The target is bacterial holo-[acyl-carrier-protein] synthase.

Target sequence: MPLGIGIDIIEISRISQAVKKYGQSFLQRVFTDQEIAYCRTAKAFRYPELAVRFAAKEAYAKAVGTGINGRLGWKDIEVTNNRQGQPFLVIKKKLRRHVLLSLSHSREYAVASVYVTK

Starting nanobody, numbered sequentially along its chain: QVQLQESGGGLVQAGGSLTLSCAVSGLTFSIFAMGWFRQAPGKEREFVAAINFISGRTYYTDSVKGRFTISRDNAKNTVFLQMNSLKPEDTAVYYCAARGLGDGMNLSRLSNYKYWGQGTQVTVSS

Co-folded model of the target and the binder:
Amino acid sequence: MPLGIGIDIIEISRISQAVKKYGQSFLQRVFTDQEIAYCRTAKAFRYPELAVRFAAKEAYAKAVGTGINGRLGWKDIEVTNNRQGQPFLVIKKKLRRHVLLSLSHSREYAVASVYVTK
Amino acid sequence: QVQLQESGGGLVQAGGSLTLSCAVSGLTFSIFAMGWFRQAPGKEREFVAAINFISGRTYYTDSVKGRFTISRDNAKNTVFLQMNSLKPEDTAVYYCAARGLGDGMNLSRLSNYKYWGQGTQVTVSS
Repeated sequence: MPLGIGIDIIEISRISQAVKKYGQSFLQRVFTDQEIAYCRTAKAFRYPELAVRFAAKEAYAKAVGTGINGRLGWKDIEVTNNRQGQPFLVIKKKLRRHVLLSLSHSREYAVASVYVTK
Repeated sequence: QVQLQESGGGLVQAGGSLTLSCAVSGLTFSIFAMGWFRQAPGKEREFVAAINFISGRTYYTDSVKGRFTISRDNAKNTVFLQMNSLKPEDTAVYYCAARGLGDGMNLSRLSNYKYWGQGTQVTVSS
């Protein structure tokens, strides 16, 4: 893979509004079951965590560019956490050690950065 | 169940501007993104611009970056393409298109768009 970098930023409120407007149709089509479970609370969602996962998928897509060998789907890109809580990307169910991920958010914005090494 | 109608095409001199509109009707809750495509005589339909309804993020083919702007009026279910600094090579039939959730992430692929308008002619003279 050639070297690639991608960054994405999104207002957290855009994600919370999408959940309000589209509900399970939005959630199940964009996020994996594991991502939904990670972000769910008793009555709602941790919207900053949903938003950084949305941004991470966009950032990865930017880092690799337009798909070379087929379609890249939202759920093909999964953010997961190790036992220490560190996030990493699983792409089409395969851990990619050469794909680095960093996530951050403030009160209003979520950002994700993806770096694809040589 | 979703209908798209383009308007705003016409004849314009090189260097001029046009704004295309795409009115969206029907069951629009399933639409997650919209794009503009164009087809010149004897050529394949090609991607021009797209907007993601969730993120508000926009995308452009290289030949129109800096000259064209896609935007959306959420209240009116209308998507616009502002075309500035028009060139003769921009002459084409322009189509708006819409797609739903769960399709591939690439907004520039024709095959990912389910709904299409009938097109509006844009002609740019020298």

All structures and outcomes here are computed predictions, and none has been measured in an experiment.

## Ser55 and Gly102

Does putting arginine in place of the binder's Ser55 and threonine in place of its Gly102 make association less stable?

Yes, it is predicted to be far less stable than with the starting design, which remains the reference for comparison. Ser55, in CDR2, rests on target Phe54 and hydrogen-bonds through its backbone to target Arg14. Gly102, in CDR3, only grazes target Arg29. A long, positive side chain may fit poorly beside Arg14, but the variant has no reliable modelled pose, and neither mutation can be singled out.

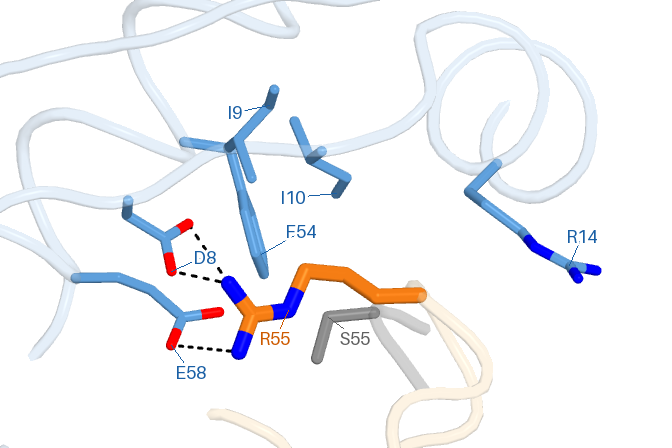
Arginine (new, orange) in place of Ser55 (old, gray), with target residues in blue, including Arg14, Phe54 and Glu58. In every panel, a dashed line is a polar contact in that particular model; the description keeps to bonds found in a majority of the models.

## Ile54 and Tyr59

How do valine in place of Ile54 and phenylalanine in place of Tyr59, both in CDR2, affect affinity?

Predicted affinity falls sharply, so the reference stays. Ile54 lies against target Ala18, Tyr22, Phe26 and Phe54, while Tyr59 hydrogen-bonds to target Glu58. Valine may underfill that hydrophobic patch, and phenylalanine lacks tyrosine's hydroxyl. Either could matter, but the variant cannot be placed with confidence.

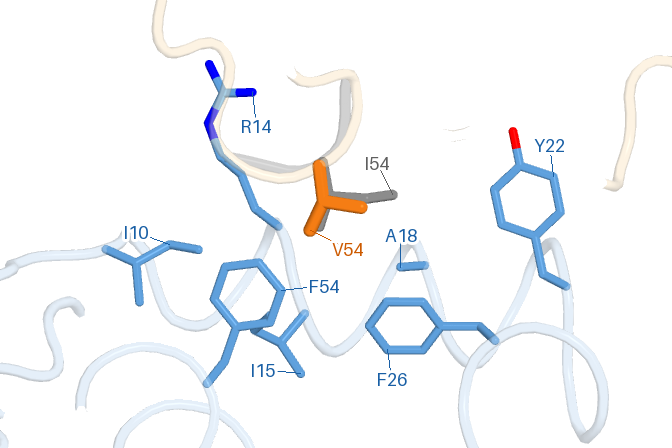
Valine in place of Ile54, near target Ala18, Tyr22, Phe26 and Phe54.

## Ser55

Is the variant with threonine in place of Ser55 a better binder than the reference?

No, predicted binding is about equal, and serine stays. Threonine keeps the backbone bond to target Arg14 and the contact with target Phe54, although the binder's Ile54 loses its own packing there. The site seems to accept either small, neutral side chain.

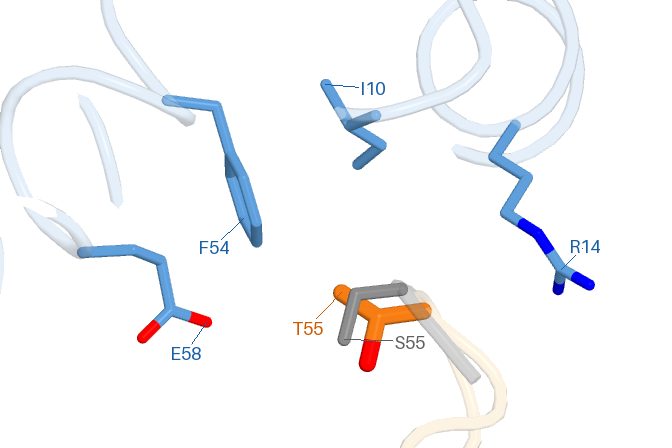
Threonine in place of Ser55, near target Ile10, Arg14, Phe54 and Glu58.

## Phe29

Does serine in place of Phe29, in CDR1, make association less stable?

No, modelled association becomes more stable, and this variant is the new reference. Both side chains merely brush target Tyr22, and the binder's Arg57 loses a hydrogen bond to the backbone of target Ile9. These contacts do not explain the gain.

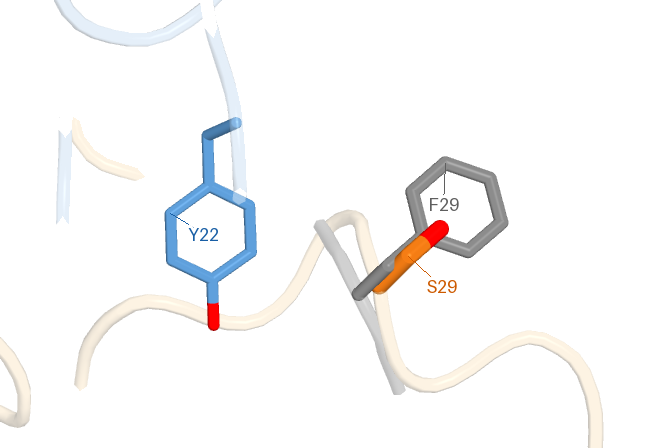
Serine in place of Phe29, beside target Tyr22.

## Ser29 and Met105

What happens to affinity with glutamate in place of Ser29 and phenylalanine in place of Met105?

Computed affinity drops greatly, and neither mutation is kept. Met105, in CDR3, nestles among target Lys57, Ala61, Gly73, Trp74 and Ile77, its backbone hydrogen-bonded to that of target Leu72. Phenylalanine reaches much the same pocket but loses this bond, while Glu29 only skims the target. The binder also loses Phe32's packing on target Tyr22 and Ile54's backbone bond to target Arg14. A rigid ring may shift how the binder sits, though glutamate could contribute.

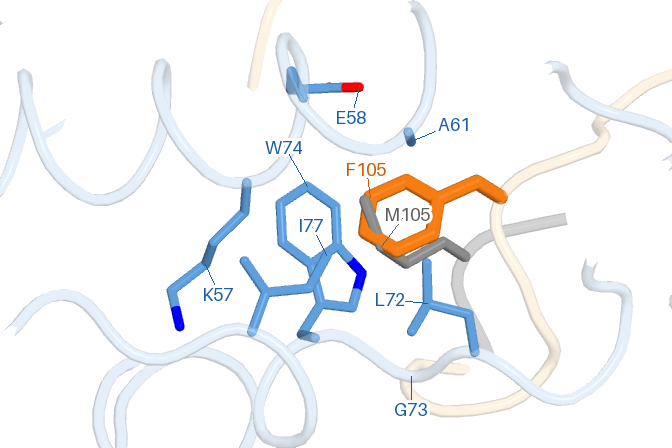
Phenylalanine in place of Met105, among target Lys57, Ala61, Leu72, Trp74 and Ile77.

## Met105

Does leucine in place of Met105, on its own, give a better binder?

No, it is predicted to bind far worse, so methionine stays. Leucine keeps the backbone bond to target Leu72 but no longer packs against target Lys57, Gly73 or Ile77. The binder's Ile54 also loses its bond to target Arg14, and gains at binder Arg57 and Leu101 do not compensate. The pocket appears to need methionine's unbranched reach as well as its hydrophobicity.

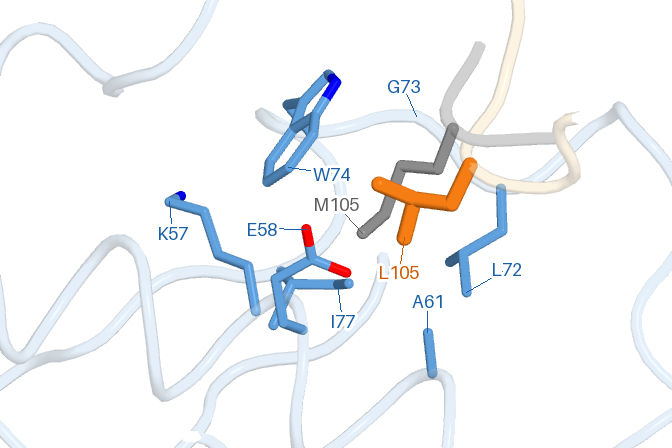
Leucine in place of Met105, with target Lys57, Ala61, Leu72, Trp74 and Ile77.

## Tyr59 and Met105

Do arginine in place of Tyr59 and valine in place of Met105 destabilize the complex?

Yes, it is expected to be much less stable, and the reference is unchanged. Tyr59 has only glancing contact with target Glu58 in this reference, whereas Met105 fills its pocket. Short, branched valine probably cannot do the same, but no dependable pose emerges, and arginine's part is unknown.

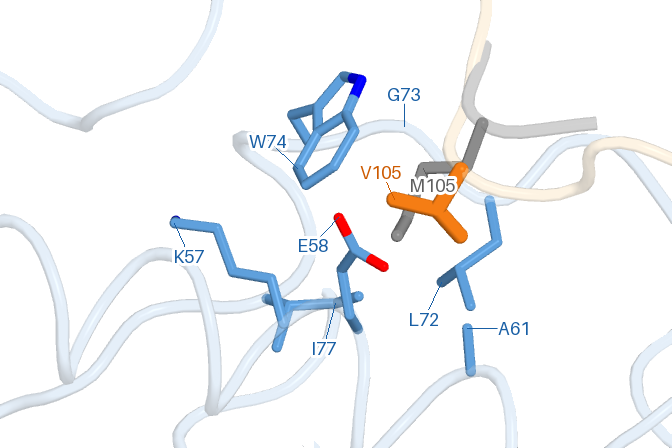
Valine in place of Met105, with target Lys57, Ala61, Trp74 and Ile77.

## Leu101 and Asn106

How does affinity respond to phenylalanine in place of Leu101 and tyrosine in place of Asn106, both in CDR3?

Predicted affinity increases, and both mutations enter the reference. Leu101 touches target Phe26, and phenylalanine reaches target Val30 as well. Asn106 scarcely meets target Ile68, whereas tyrosine lies against target Ala61, Gly65, Thr66 and Leu72 and hydrogen-bonds to the backbones of Ala61 and Gly65. Binder Arg57 and Arg109 also gain bonds to the target backbone, at Ile9 and Gly70 respectively. Both rings plausibly cover unused surface, though their shares cannot be separated.

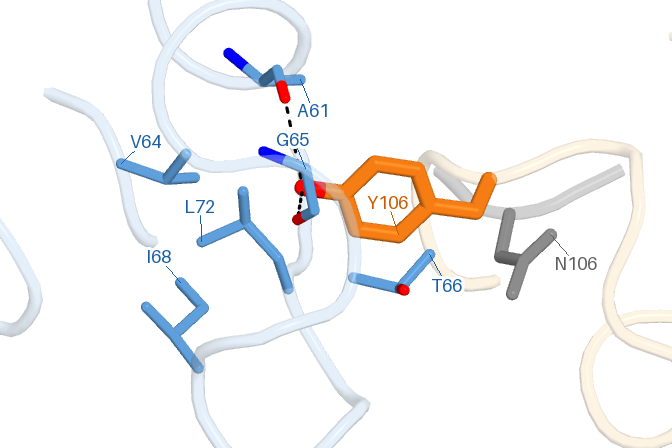
Tyrosine in place of Asn106, near target Ala61, Gly65, Thr66 and Leu72.

## Arg99 and Gly102

Is the variant with isoleucine in place of Arg99 and glutamate in place of Gly102 a better binder?

Yes, it is predicted to bind better and becomes the reference. Where Gly102 grazes target Arg29, Glu102 hydrogen-bonds through its backbone to target Arg71, and its negative charge may suit these arginines. Position 99, also in CDR3, has no lasting target contact before or after. Elsewhere, binder Asn52 gains a hydrogen bond to target Glu58 and binder Ser29 settles against target Tyr22, while Ile54 leaves target Ala18 and Tyr22. Neither mutation can take sole credit.

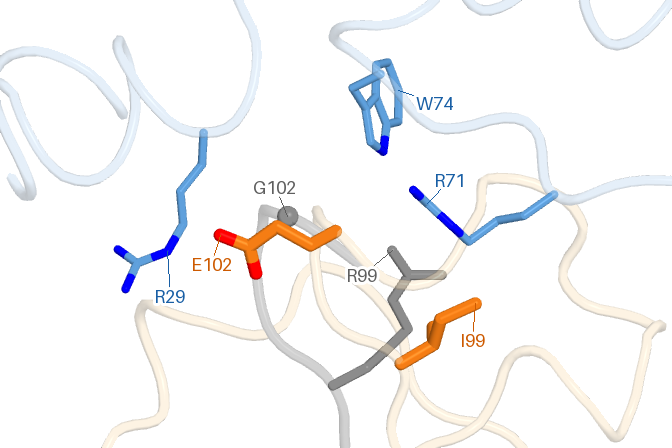
Glutamate in place of Gly102 and isoleucine in place of Arg99, with target Arg29, Arg71 and Trp74.

## Ser55 revisited

Does aspartate in place of Ser55 make association less stable?

Yes, modelled association is far less stable, and serine is retained. Aspartate keeps the backbone bond to target Arg14 and adds contact with target Ile10, but it brings a negative charge close to target Glu58. The binder's neighboring Ile54 also loses its bond to Arg14. Charge repulsion is a likely cause, since neutral threonine is tolerated here.

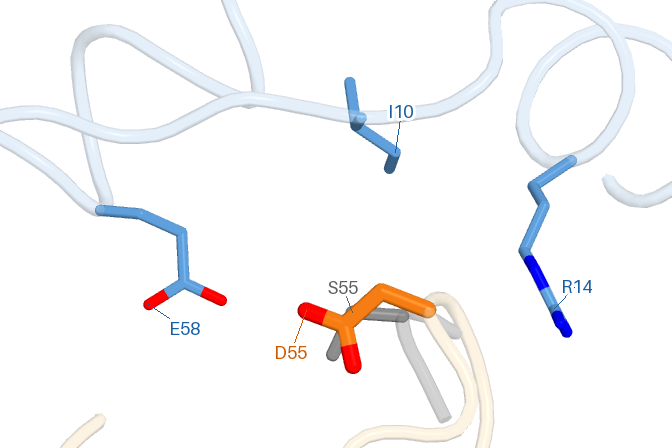
Aspartate in place of Ser55, near target Ile10, Arg14 and Glu58.

## Asn52 and Ile54

What do aspartate in place of Asn52 and methionine in place of Ile54 do to affinity?

Computed affinity decreases steeply, and both CDR2 mutations are dropped. In the reference, Asn52 hydrogen-bonds to target Glu58, and Ile54 sits on target Phe26 and Phe54. Aspartate could repel the glutamate, and methionine could fit the rings less snugly. With no trustworthy pose for the variant, both ideas remain conjecture.

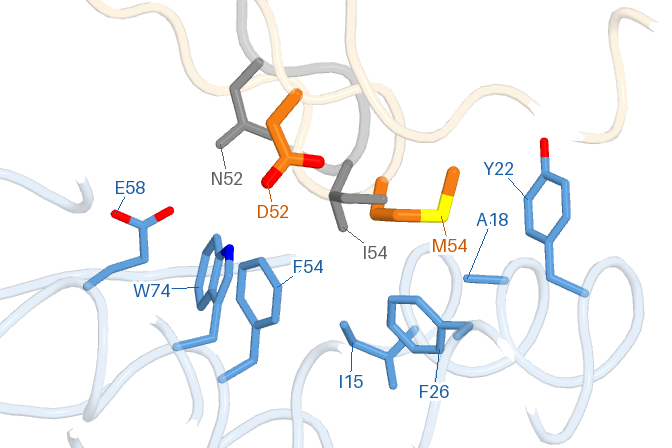
Methionine in place of Ile54 and aspartate in place of Asn52, near target Phe26, Phe54 and Glu58.

## Leu27 and Asn52

Do glutamine in place of Leu27 and tyrosine in place of Asn52 make a better binder?

No, predicted binding is far worse, and the reference stands. Glutamine gives up the faint contact between Leu27, in CDR1, and target Arg29. Tyrosine hydrogen-bonds to target Glu58, as asparagine does, and also packs against it. The contacts leave so large a decline unexplained.

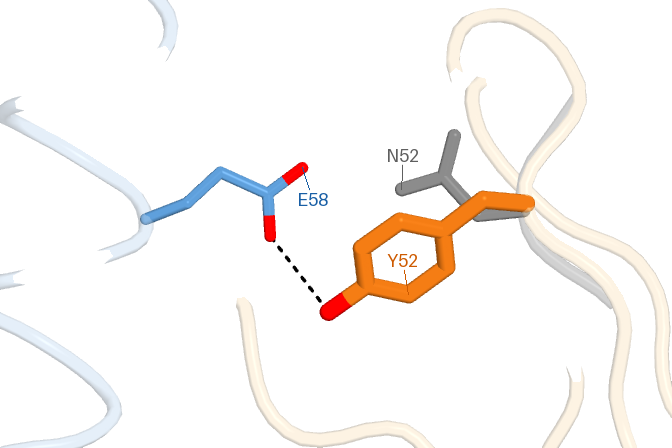
Tyrosine in place of Asn52, beside target Glu58.

## Asp103 and Gly104

Is the complex less stable with serine in place of Asp103 and proline in place of Gly104?

Yes, its predicted stability is much lower, so neither is carried forward. Both original CDR3 residues only skim the target loop around Arg71. Serine brushes target Gly73, and proline presses against target Gly70 and Arg71. Binder Tyr106 and Arg109 add packing, but Glu102 loses its backbone bond to target Arg71. Proline may restrict a turn that needs glycine, or the loss of negative charge may matter.

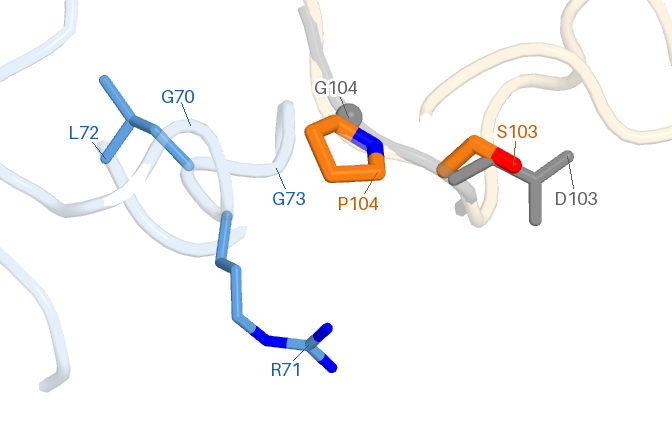
Proline in place of Gly104 and serine in place of Asp103, along target Gly70, Arg71, Leu72 and Gly73.

## Phe101 and Tyr106

How is affinity affected by leucine in place of Phe101 and phenylalanine in place of Tyr106?

Predicted affinity decreases, and the reference stays. Phe101 contacts target Phe26, Arg29, Val30 and Trp74, of which leucine keeps only Arg29. Phe106 preserves tyrosine's packing but, lacking the hydroxyl, cannot bond to the backbones of target Ala61 and Gly65. Binder Asn52 also loses its bond to target Glu58. Either mutation, or both, could account for the decline.

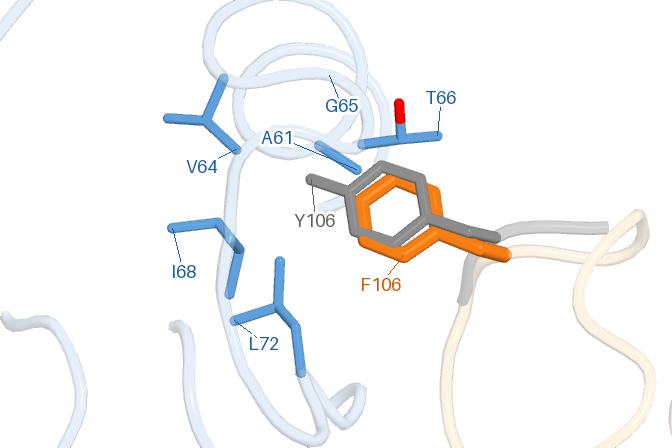
Phenylalanine in place of Tyr106, near target Ala61, Gly65 and Leu72.

## Phe53 and Leu107

Is the variant with leucine in place of Phe53 and valine in place of Leu107 a better binder?

Yes, it is expected to bind better and becomes the reference. Neither position 53 in CDR2 nor position 107 in CDR3 touches the target consistently, before or after. Binder Ser29 gains a hydrogen bond to target Ser25, so the benefit may be indirect, perhaps through loop shape.

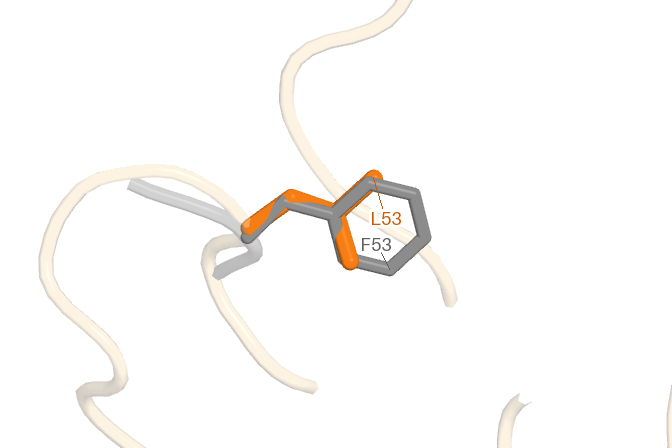
Leucine in place of Phe53, with no target residue close enough to draw.

## Which design is best, and what does this target want?

The best design combines Ser29, Leu53, Ile99, Phe101, Glu102, Tyr106 and Val107. It is predicted to bind far better than the starting nanobody, with a confidently modelled interface.

Final sequence: QVQLQESGGGLVQAGGSLTLSCAVSGLTSSIFAMGWFRQAPGKEREFVAAINLISGRTYYTDSVKGRFTISRDNAKNTVFLQMNSLKPEDTAVYYCAAIGFEDGMYVSRLSNYKYWGQGTQVTVSS

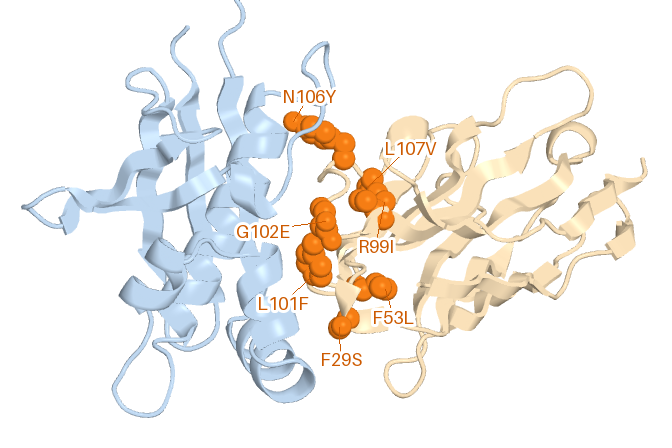
The whole final complex, with the target pale blue, the binder pale orange and side chains that differ from the start as orange spheres.

In CDR3, the predictions favor an aromatic ring at 101 against target Phe26, Val30 and Trp74, and methionine at 105 reaching target Lys57 and Ile77. They also favor tyrosine at 106, whose hydroxyl can engage the target backbone. Glutamate at 102 appears to suit the area around target Arg71.

In CDR2, they favor asparagine at 52 facing target Glu58, isoleucine at 54 on target Phe26 and Phe54, and a small, neutral residue at 55. The backbones of 54 and 55 hold target Arg14, while binder Arg57 forms salt bridges with target Asp8 and Glu58. In CDR1, serine is preferred to phenylalanine at 29.

The predictions disfavor negative charge beside target Glu58, branched or aromatic replacements for Met105, and mutations that give up the binder's backbone bonds to target Arg14 or Arg71, even when they add packing elsewhere.